Designing a minibinder against a Dothideomycetes SIS domain-containing protein

The target is an SIS domain-containing protein from Dothideomycetes: MTEGTRLLSRAVNVLSTAATALAQVSVLYETDPVAREGLLHAVELVTSLNEAGGKLIICGVGKSGLVGQKMVATMKSLGIGSSFMHAAEAIHGDLGDIRKNDAIMFISYSGKTGELMALLDHIPAHTPIIAVTSHTHPSNCMLLNERPDAILLPAPIHELEEVSFGVCAPTTSTTVTIAVGDMLALTVAEAMHQEETKSVFKKNHPGGAIGAKTRRLNNDTKEVSVSKHDGMITPPAV

The starting minibinder: MTLQELLRQLQEAQRELRELGVLSPQYAEAVEKIAAALREVMASGDIPPESRERIVLAVEATLGQVQYNIRRERERRA

Computed backbone of the complex, before any changes:
Amino acid sequence: MTEGTRLLSRAVNVLSTAATALAQVSVLYETDPVAREGLLHAVELVTSLNEAGGKLIICGVGKSGLVGQKMVATMKSLGIGSSFMHAAEAIHGDLGDIRKNDAIMFISYSGKTGELMALLDHIPAHTPIIAVTSHTHPSNCMLLNERPDAILLPAPIHELEEVSFGVCAPTTSTTVTIAVGDMLALTVAEAMHQEETKSVFKKNHPGGAIGAKTRRLNNDTKEVSVSKHDGMITPPAV
Amino acid sequence: MTLQELLRQLQEAQRELRELGVLSPQYAEAVEKIAAALREVMASGDIPPESRERIVLAVEATLGQVQYNIRRERERRA
């Protein structure tokens, strides 16, 4: 095998490793009850807060901070209220940016990022938290041990970058984390579109029985799982 | 290749990587989760076609990478 052939094989393996990680995370969200429940709860939370005029505040440190800023940009482009909070600046007054209808997303691959753990005691108990982390079980994540009501969104990788590539640089892990964020953003955007479509339909047929029942259903939807209305909608076939 | 043969190759590759001493516990767990998903596809006719395709793709990607890691470790030791 030539030296050039070995170089290209290792280069392609970087892409293959990321693709394998994404495929495995896809199966995780297909089959794992914890991941599936976390995603459903996160979509419901973000859809609801956006309708109430709130925003999703995304917080991360270092490269997770850069990923968080990308997520904020994606959320904004889809009409989802969002802002980035620097962990270090939050201690110096940025915690005041947290409003009544807001939620916070922490991006912490380890689930124990010191700067984020320090913020937990300062976040109001009623403010919902989403944790994007490498852990697939809440018991393995220190953030969730400290805040057990937080929503878990797993973004695991099968092989640490040090093992895959001989360096500790976040590569596969940031790719998977971005993809999980994209999955959430696009799913929320679709859920909001379905709600807007239902609302437009009701307004266009105000005198019918559907209009009257819709007002009652809006009052009674607290009993019905939002996932049954949102999670059962299948995209058009391609 | 049949799904039974695909599963057999994945399990054999995992065993081989473990014997080389380079299979971490989290990697082994990830491989076992993918293998379990494939067994469910093989055992049930009720799996939607899209889900079947995703699971098979994930198994094929995982097998290819385990085999790459085996070859690379053997080249390192040579």

Every structure and binding outcome here comes from computational prediction, and nothing has been measured.

1. The first variant makes R54→S and Q65→D in the binder's third helix, a pair predicted to be severely damaging. In the starting design, R54 forms a salt bridge with target E30, and Q65 hydrogen bonds to target T17 and H158. The variant cannot be placed reliably on the target, but its shorter side chains probably fall short of those partners. The starting sequence remains the working design.

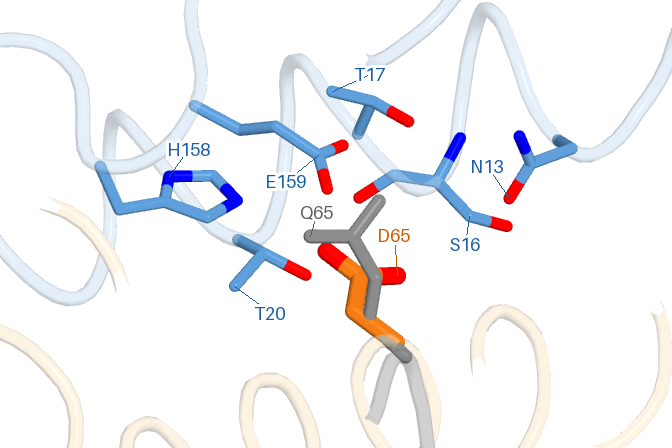
Q65→D laid onto the starting pose, with the old side chain gray, the new one orange, and target residues including T17 and H158 blue. Only one of the repeated predictions is pictured each time, with dashes for its possible hydrogen bonds; the discussion ignores those that don't recur across predictions.

2. Combining K33→E with R72→L is predicted to diminish binding. K33, in the binder's second helix, only grazes target T136, while R72 hydrogen bonds to the backbone of target S164. A leucine side chain cannot make that bond, though with no dependable model of the complex, either edit could be responsible.

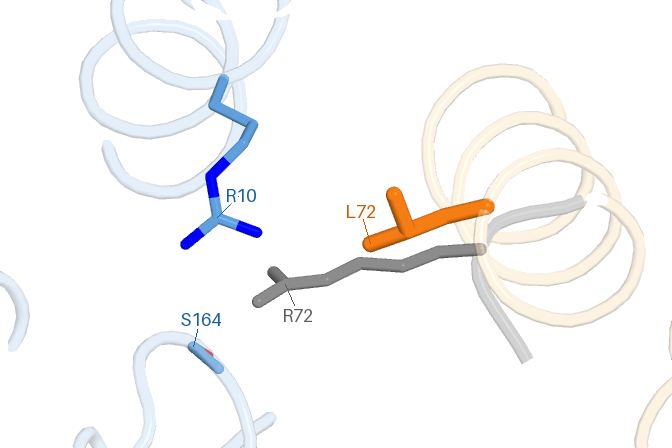
R72→L beside target R10 and S164.

3. I34→Y and Y68→N together bring a steep fall in predicted binding. I34 ordinarily rests against target Q24 and V27, and Y68 against target N13. The new arrangement is uncertain, but tyrosine may crowd the first site while asparagine covers less of the second.

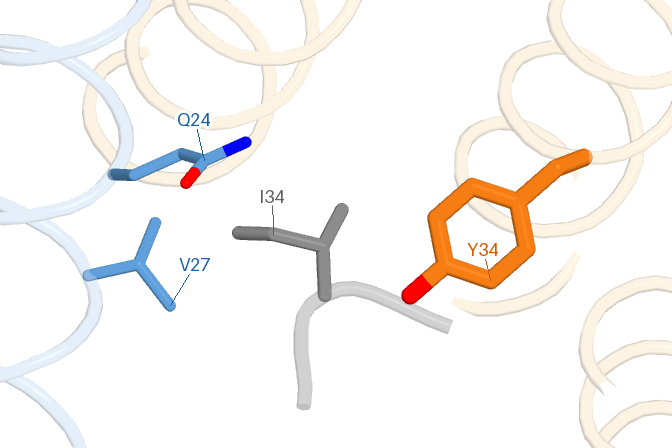
I34→Y overlaid on the working design's pose, near target Q24 and V27.

4. The edits T62→M and Q65→L are predicted to be damaging. T62 hydrogen bonds to target Q24, and Q65 to target T17 and H158. No clear binding geometry emerges for the variant, but two nonpolar replacements would plausibly leave these polar target groups without partners.

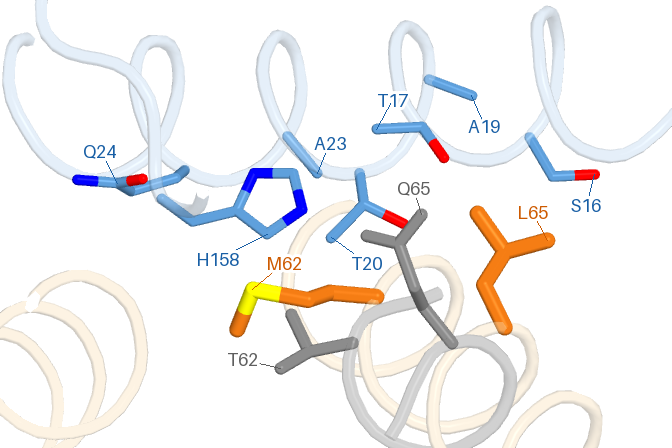
T62→M and Q65→L among target residues including T17, T20, Q24 and H158.

5. Two tyrosines enter the second helix through A30→Y and I34→Y, and predicted binding declines. The original side chains sit close against the target, A30 at H158 and I34 at Q24 and V27. There may be too little room for the rings, although the modelled complex is too uncertain to confirm it.

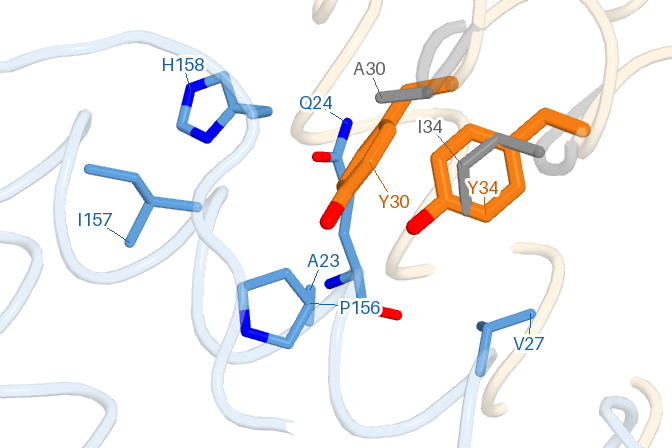
A30→Y and I34→Y with target residues including Q24, V27 and H158.

6. A variant carrying I34→N and Y68→H is expected to bind less well. Asparagine puts a polar amide where isoleucine meets the hydrophobic target V27, and histidine offers target N13 a smaller ring than tyrosine does. Either could loosen the fit, but the new contacts are unresolved.

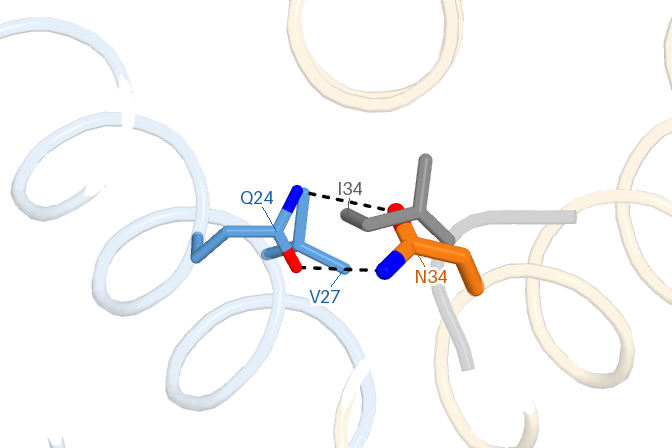
I34→N next to target Q24 and V27.

7. Pairing Q26→I with A58→W is predicted to diminish binding. Q26 only brushes target H158 and L160, whereas A58 lies against target A23. Two facing alanines suggest a narrow gap that would suit tryptophan poorly, though the variant gives no trustworthy structure in which to check.

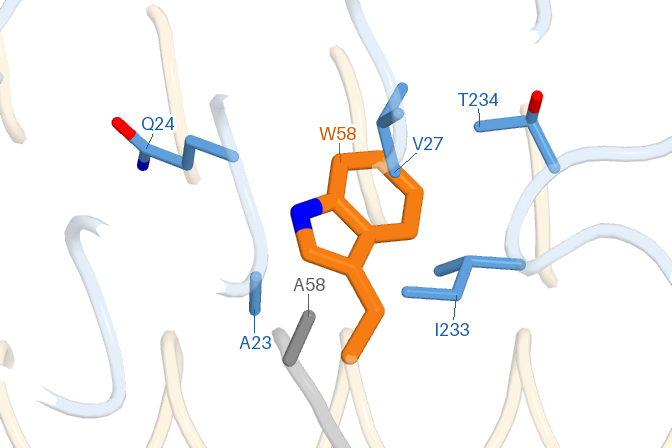
A58→W with target residues including A23, Q24 and V27.

8. With I55→E and N69→L, the predicted damage is large. I55 makes a hydrophobic contact with target V27, and N69 a hydrogen bond to target E159. Where the variant sits is unclear, but both edits look mismatched, offering a charge to a greasy side chain and a greasy side chain to a charge.

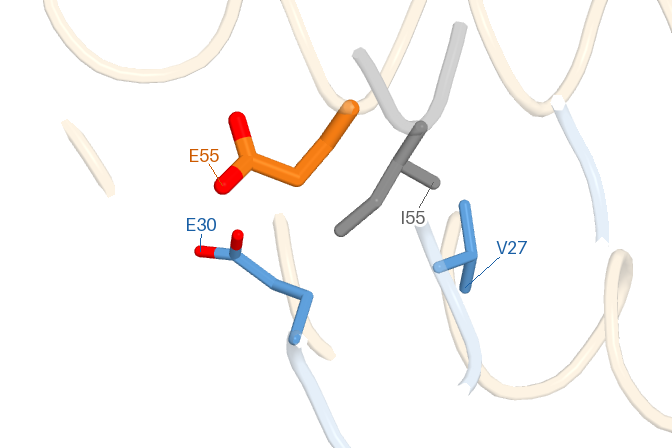
I55→E superimposed on the working design's pose, beside target V27 and E30.

9. I34→N returns alongside R54→M, and the combination is predicted to be damaging. Methionine keeps much of arginine's length but lacks the charge for a salt bridge to target E30, and asparagine is a less natural partner than isoleucine for target V27. Without a reliable placement, both explanations remain inferences.

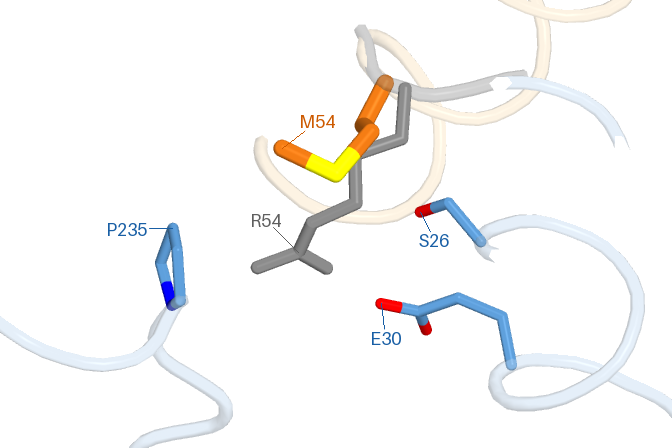
R54→M near target S26, E30 and P235.

10. A30→S and N69→K are predicted to boost binding greatly. Serine keeps alanine's contact with target H158, while lysine turns the hydrogen bond with target E159 into a salt bridge. Elsewhere, binder Q26 settles against H158, and binder R72 loses its bond to the backbone of target S164. The new charge pair is a plausible source of the gain, although neither edit is tested alone. This variant becomes the working design.

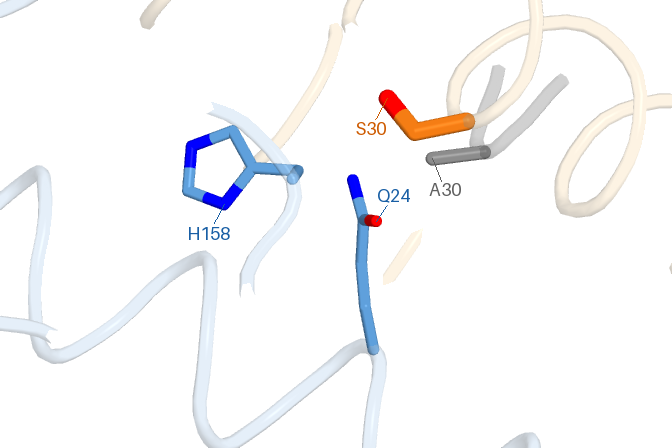
A30→S alongside target Q24 and H158.

11. Adding I34→T and I55→N is predicted to be highly damaging. T34 still touches target V27 but leaves Q24, and N55 only skims target V27 and E30. Binder A61 also loses its contact with target T20, and binder T62 its bond to Q24. Fresh contacts from binder S30, A37 and L38 apparently cannot compensate, suggesting that the isoleucines around V27 help seat the helices.

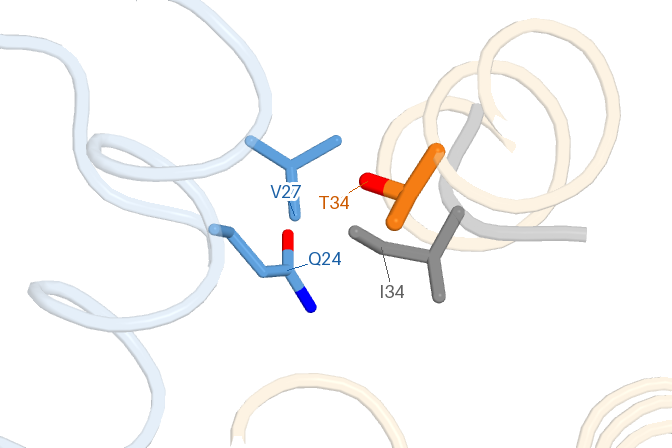
I34→T with target Q24 and V27.

12. The neighboring edits Q26→Y and Y27→T lower predicted binding. Y26 retains glutamine's bond to the backbone of target I157, and T27 trades a contact with target H158 for a hydrogen bond to target E159. Binder Q65 gains a bond to target N13 but loses the one to H158. That loss may matter, but with several contacts gained, the structure offers no clear explanation.

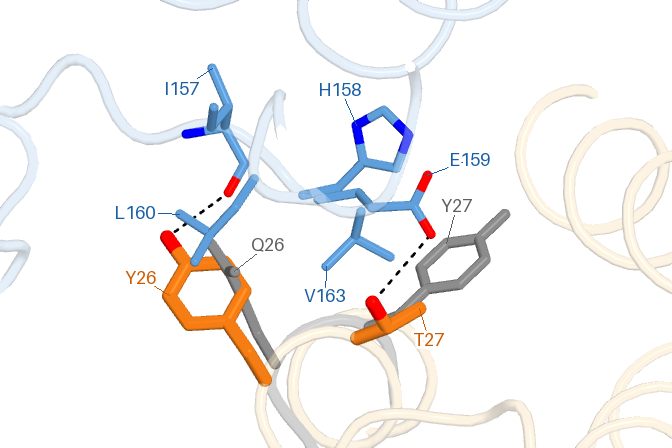
Q26→Y and Y27→T beside target I157, H158, E159, L160 and V163.

13. Introducing S51→H and A61→N is predicted to diminish binding sharply. S51 hydrogen bonds to target E30, and A61 nestles against target T20. Both replacements are larger and might push the third helix away, though the variant's position cannot be established.

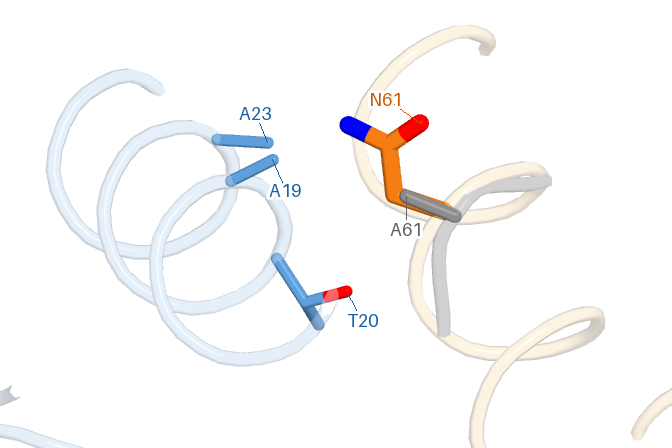
A61→N laid onto the working design's pose, near target A19, T20 and A23.

14. Y27→L with V41→A is predicted to be advantageous. Where tyrosine leans on target H158, L27 forms a backbone-to-backbone hydrogen bond with it. Binder position 41 has no lasting target contact before or after. Binder A61 and Q65 gain hydrogen bonds to target T20 and N13 respectively, and binder K69 nestles against target E159, while binder I34 leaves target Q24. The pair may let the helices settle more favorably, and both edits join the working design.

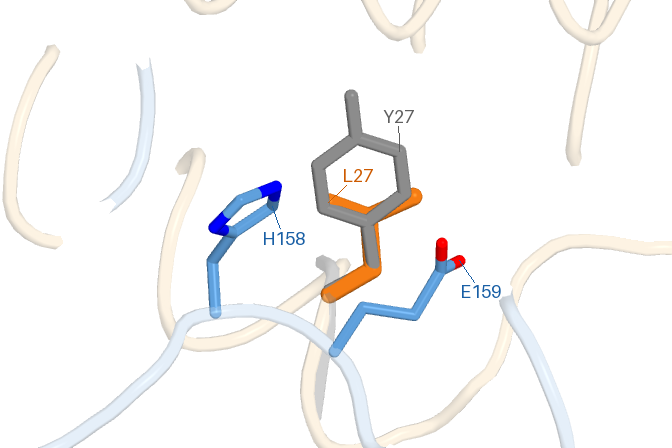
Y27→L next to target H158 and E159.

15. Two leucines, A58→L and Q65→L, cause a large drop in predicted binding. A58 fits against target A23, and Q65 now hydrogen bonds to target N13, T17 and H158. The variant has no convincing docked structure, but crowding at the first site and lost bonds at the second are reasonable suspects.

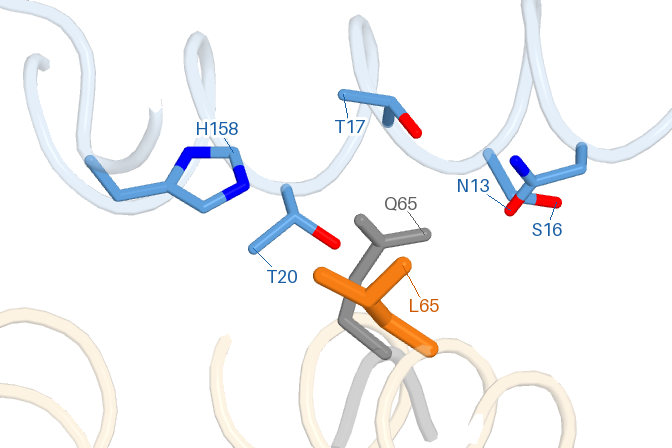
Q65→L surrounded by target N13, S16, T17, T20 and H158.

16. K33→Y together with Q65→N is predicted to be damaging. Y33 replaces a faint contact at target T136 with packing against target L28 and a hydrogen bond to target T31. N65 keeps the bonds to target T17 and H158, but loses the bond to target N13 and the close fit against T17. The shorter amide may cost more than the tyrosine adds, and neither edit is kept.

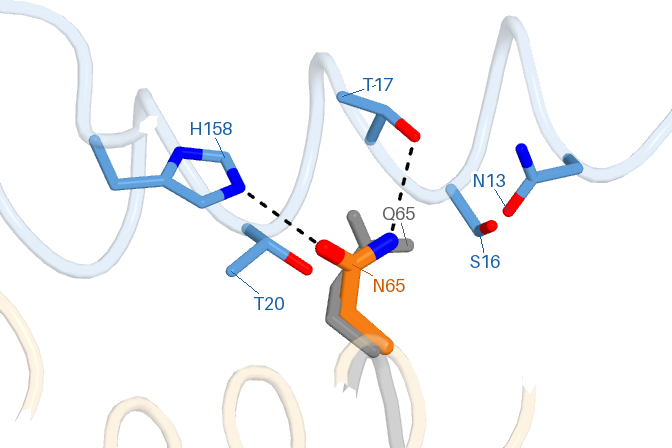
Q65→N with target residues including N13, T17 and H158.

The best design overall is variant 14, which carries Y27→L, A30→S, V41→A and N69→K and is predicted to bind far better than the start, with a confidently modelled interface: MTLQELLRQLQEAQRELRELGVLSPQLAESVEKIAAALREAMASGDIPPESRERIVLAVEATLGQVQYKIRRERERRA

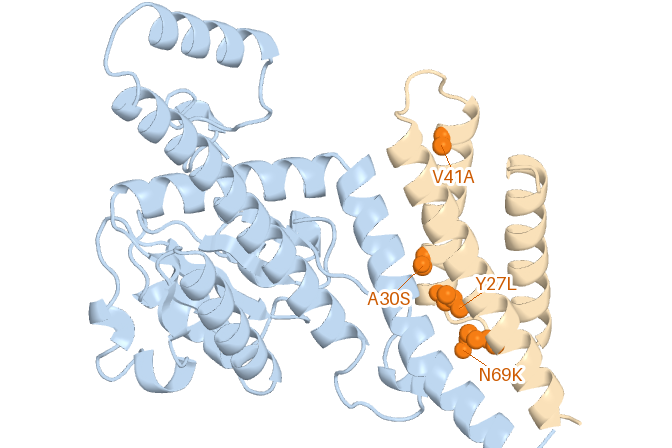
The final complex, with the target pale blue, the binder pale orange, and side chains that differ from the start as orange spheres.

The predictions favor a binder whose third helix matches the target's chemistry turn by turn. That means positive charges at binder positions 54 and 69 for target E30 and E159, and small hydroxyl side chains at 51 and 62 for target E30 and Q24. Glutamine at 65 has the reach to link target N13, T17 and H158, with binder Y68 also resting on N13. Alanines at 58 and 61 suit the close approach to target A23 and T20.

In the second helix, the predictions favor isoleucine at 34, which joins binder I55 around target V27. Binder Q26, L27 and S30 hold the target loop around H158, partly through backbone hydrogen bonds, and S30 also bonds to target Q24.

Because the edits all come in pairs, individual preferences are inferred. Still, the predictions argue against bulk at binder positions 30, 58 and 61, polar replacements at 34 and 55, tyrosine at 34, removing the charge at 54, and shortening Q65 or making it nonpolar.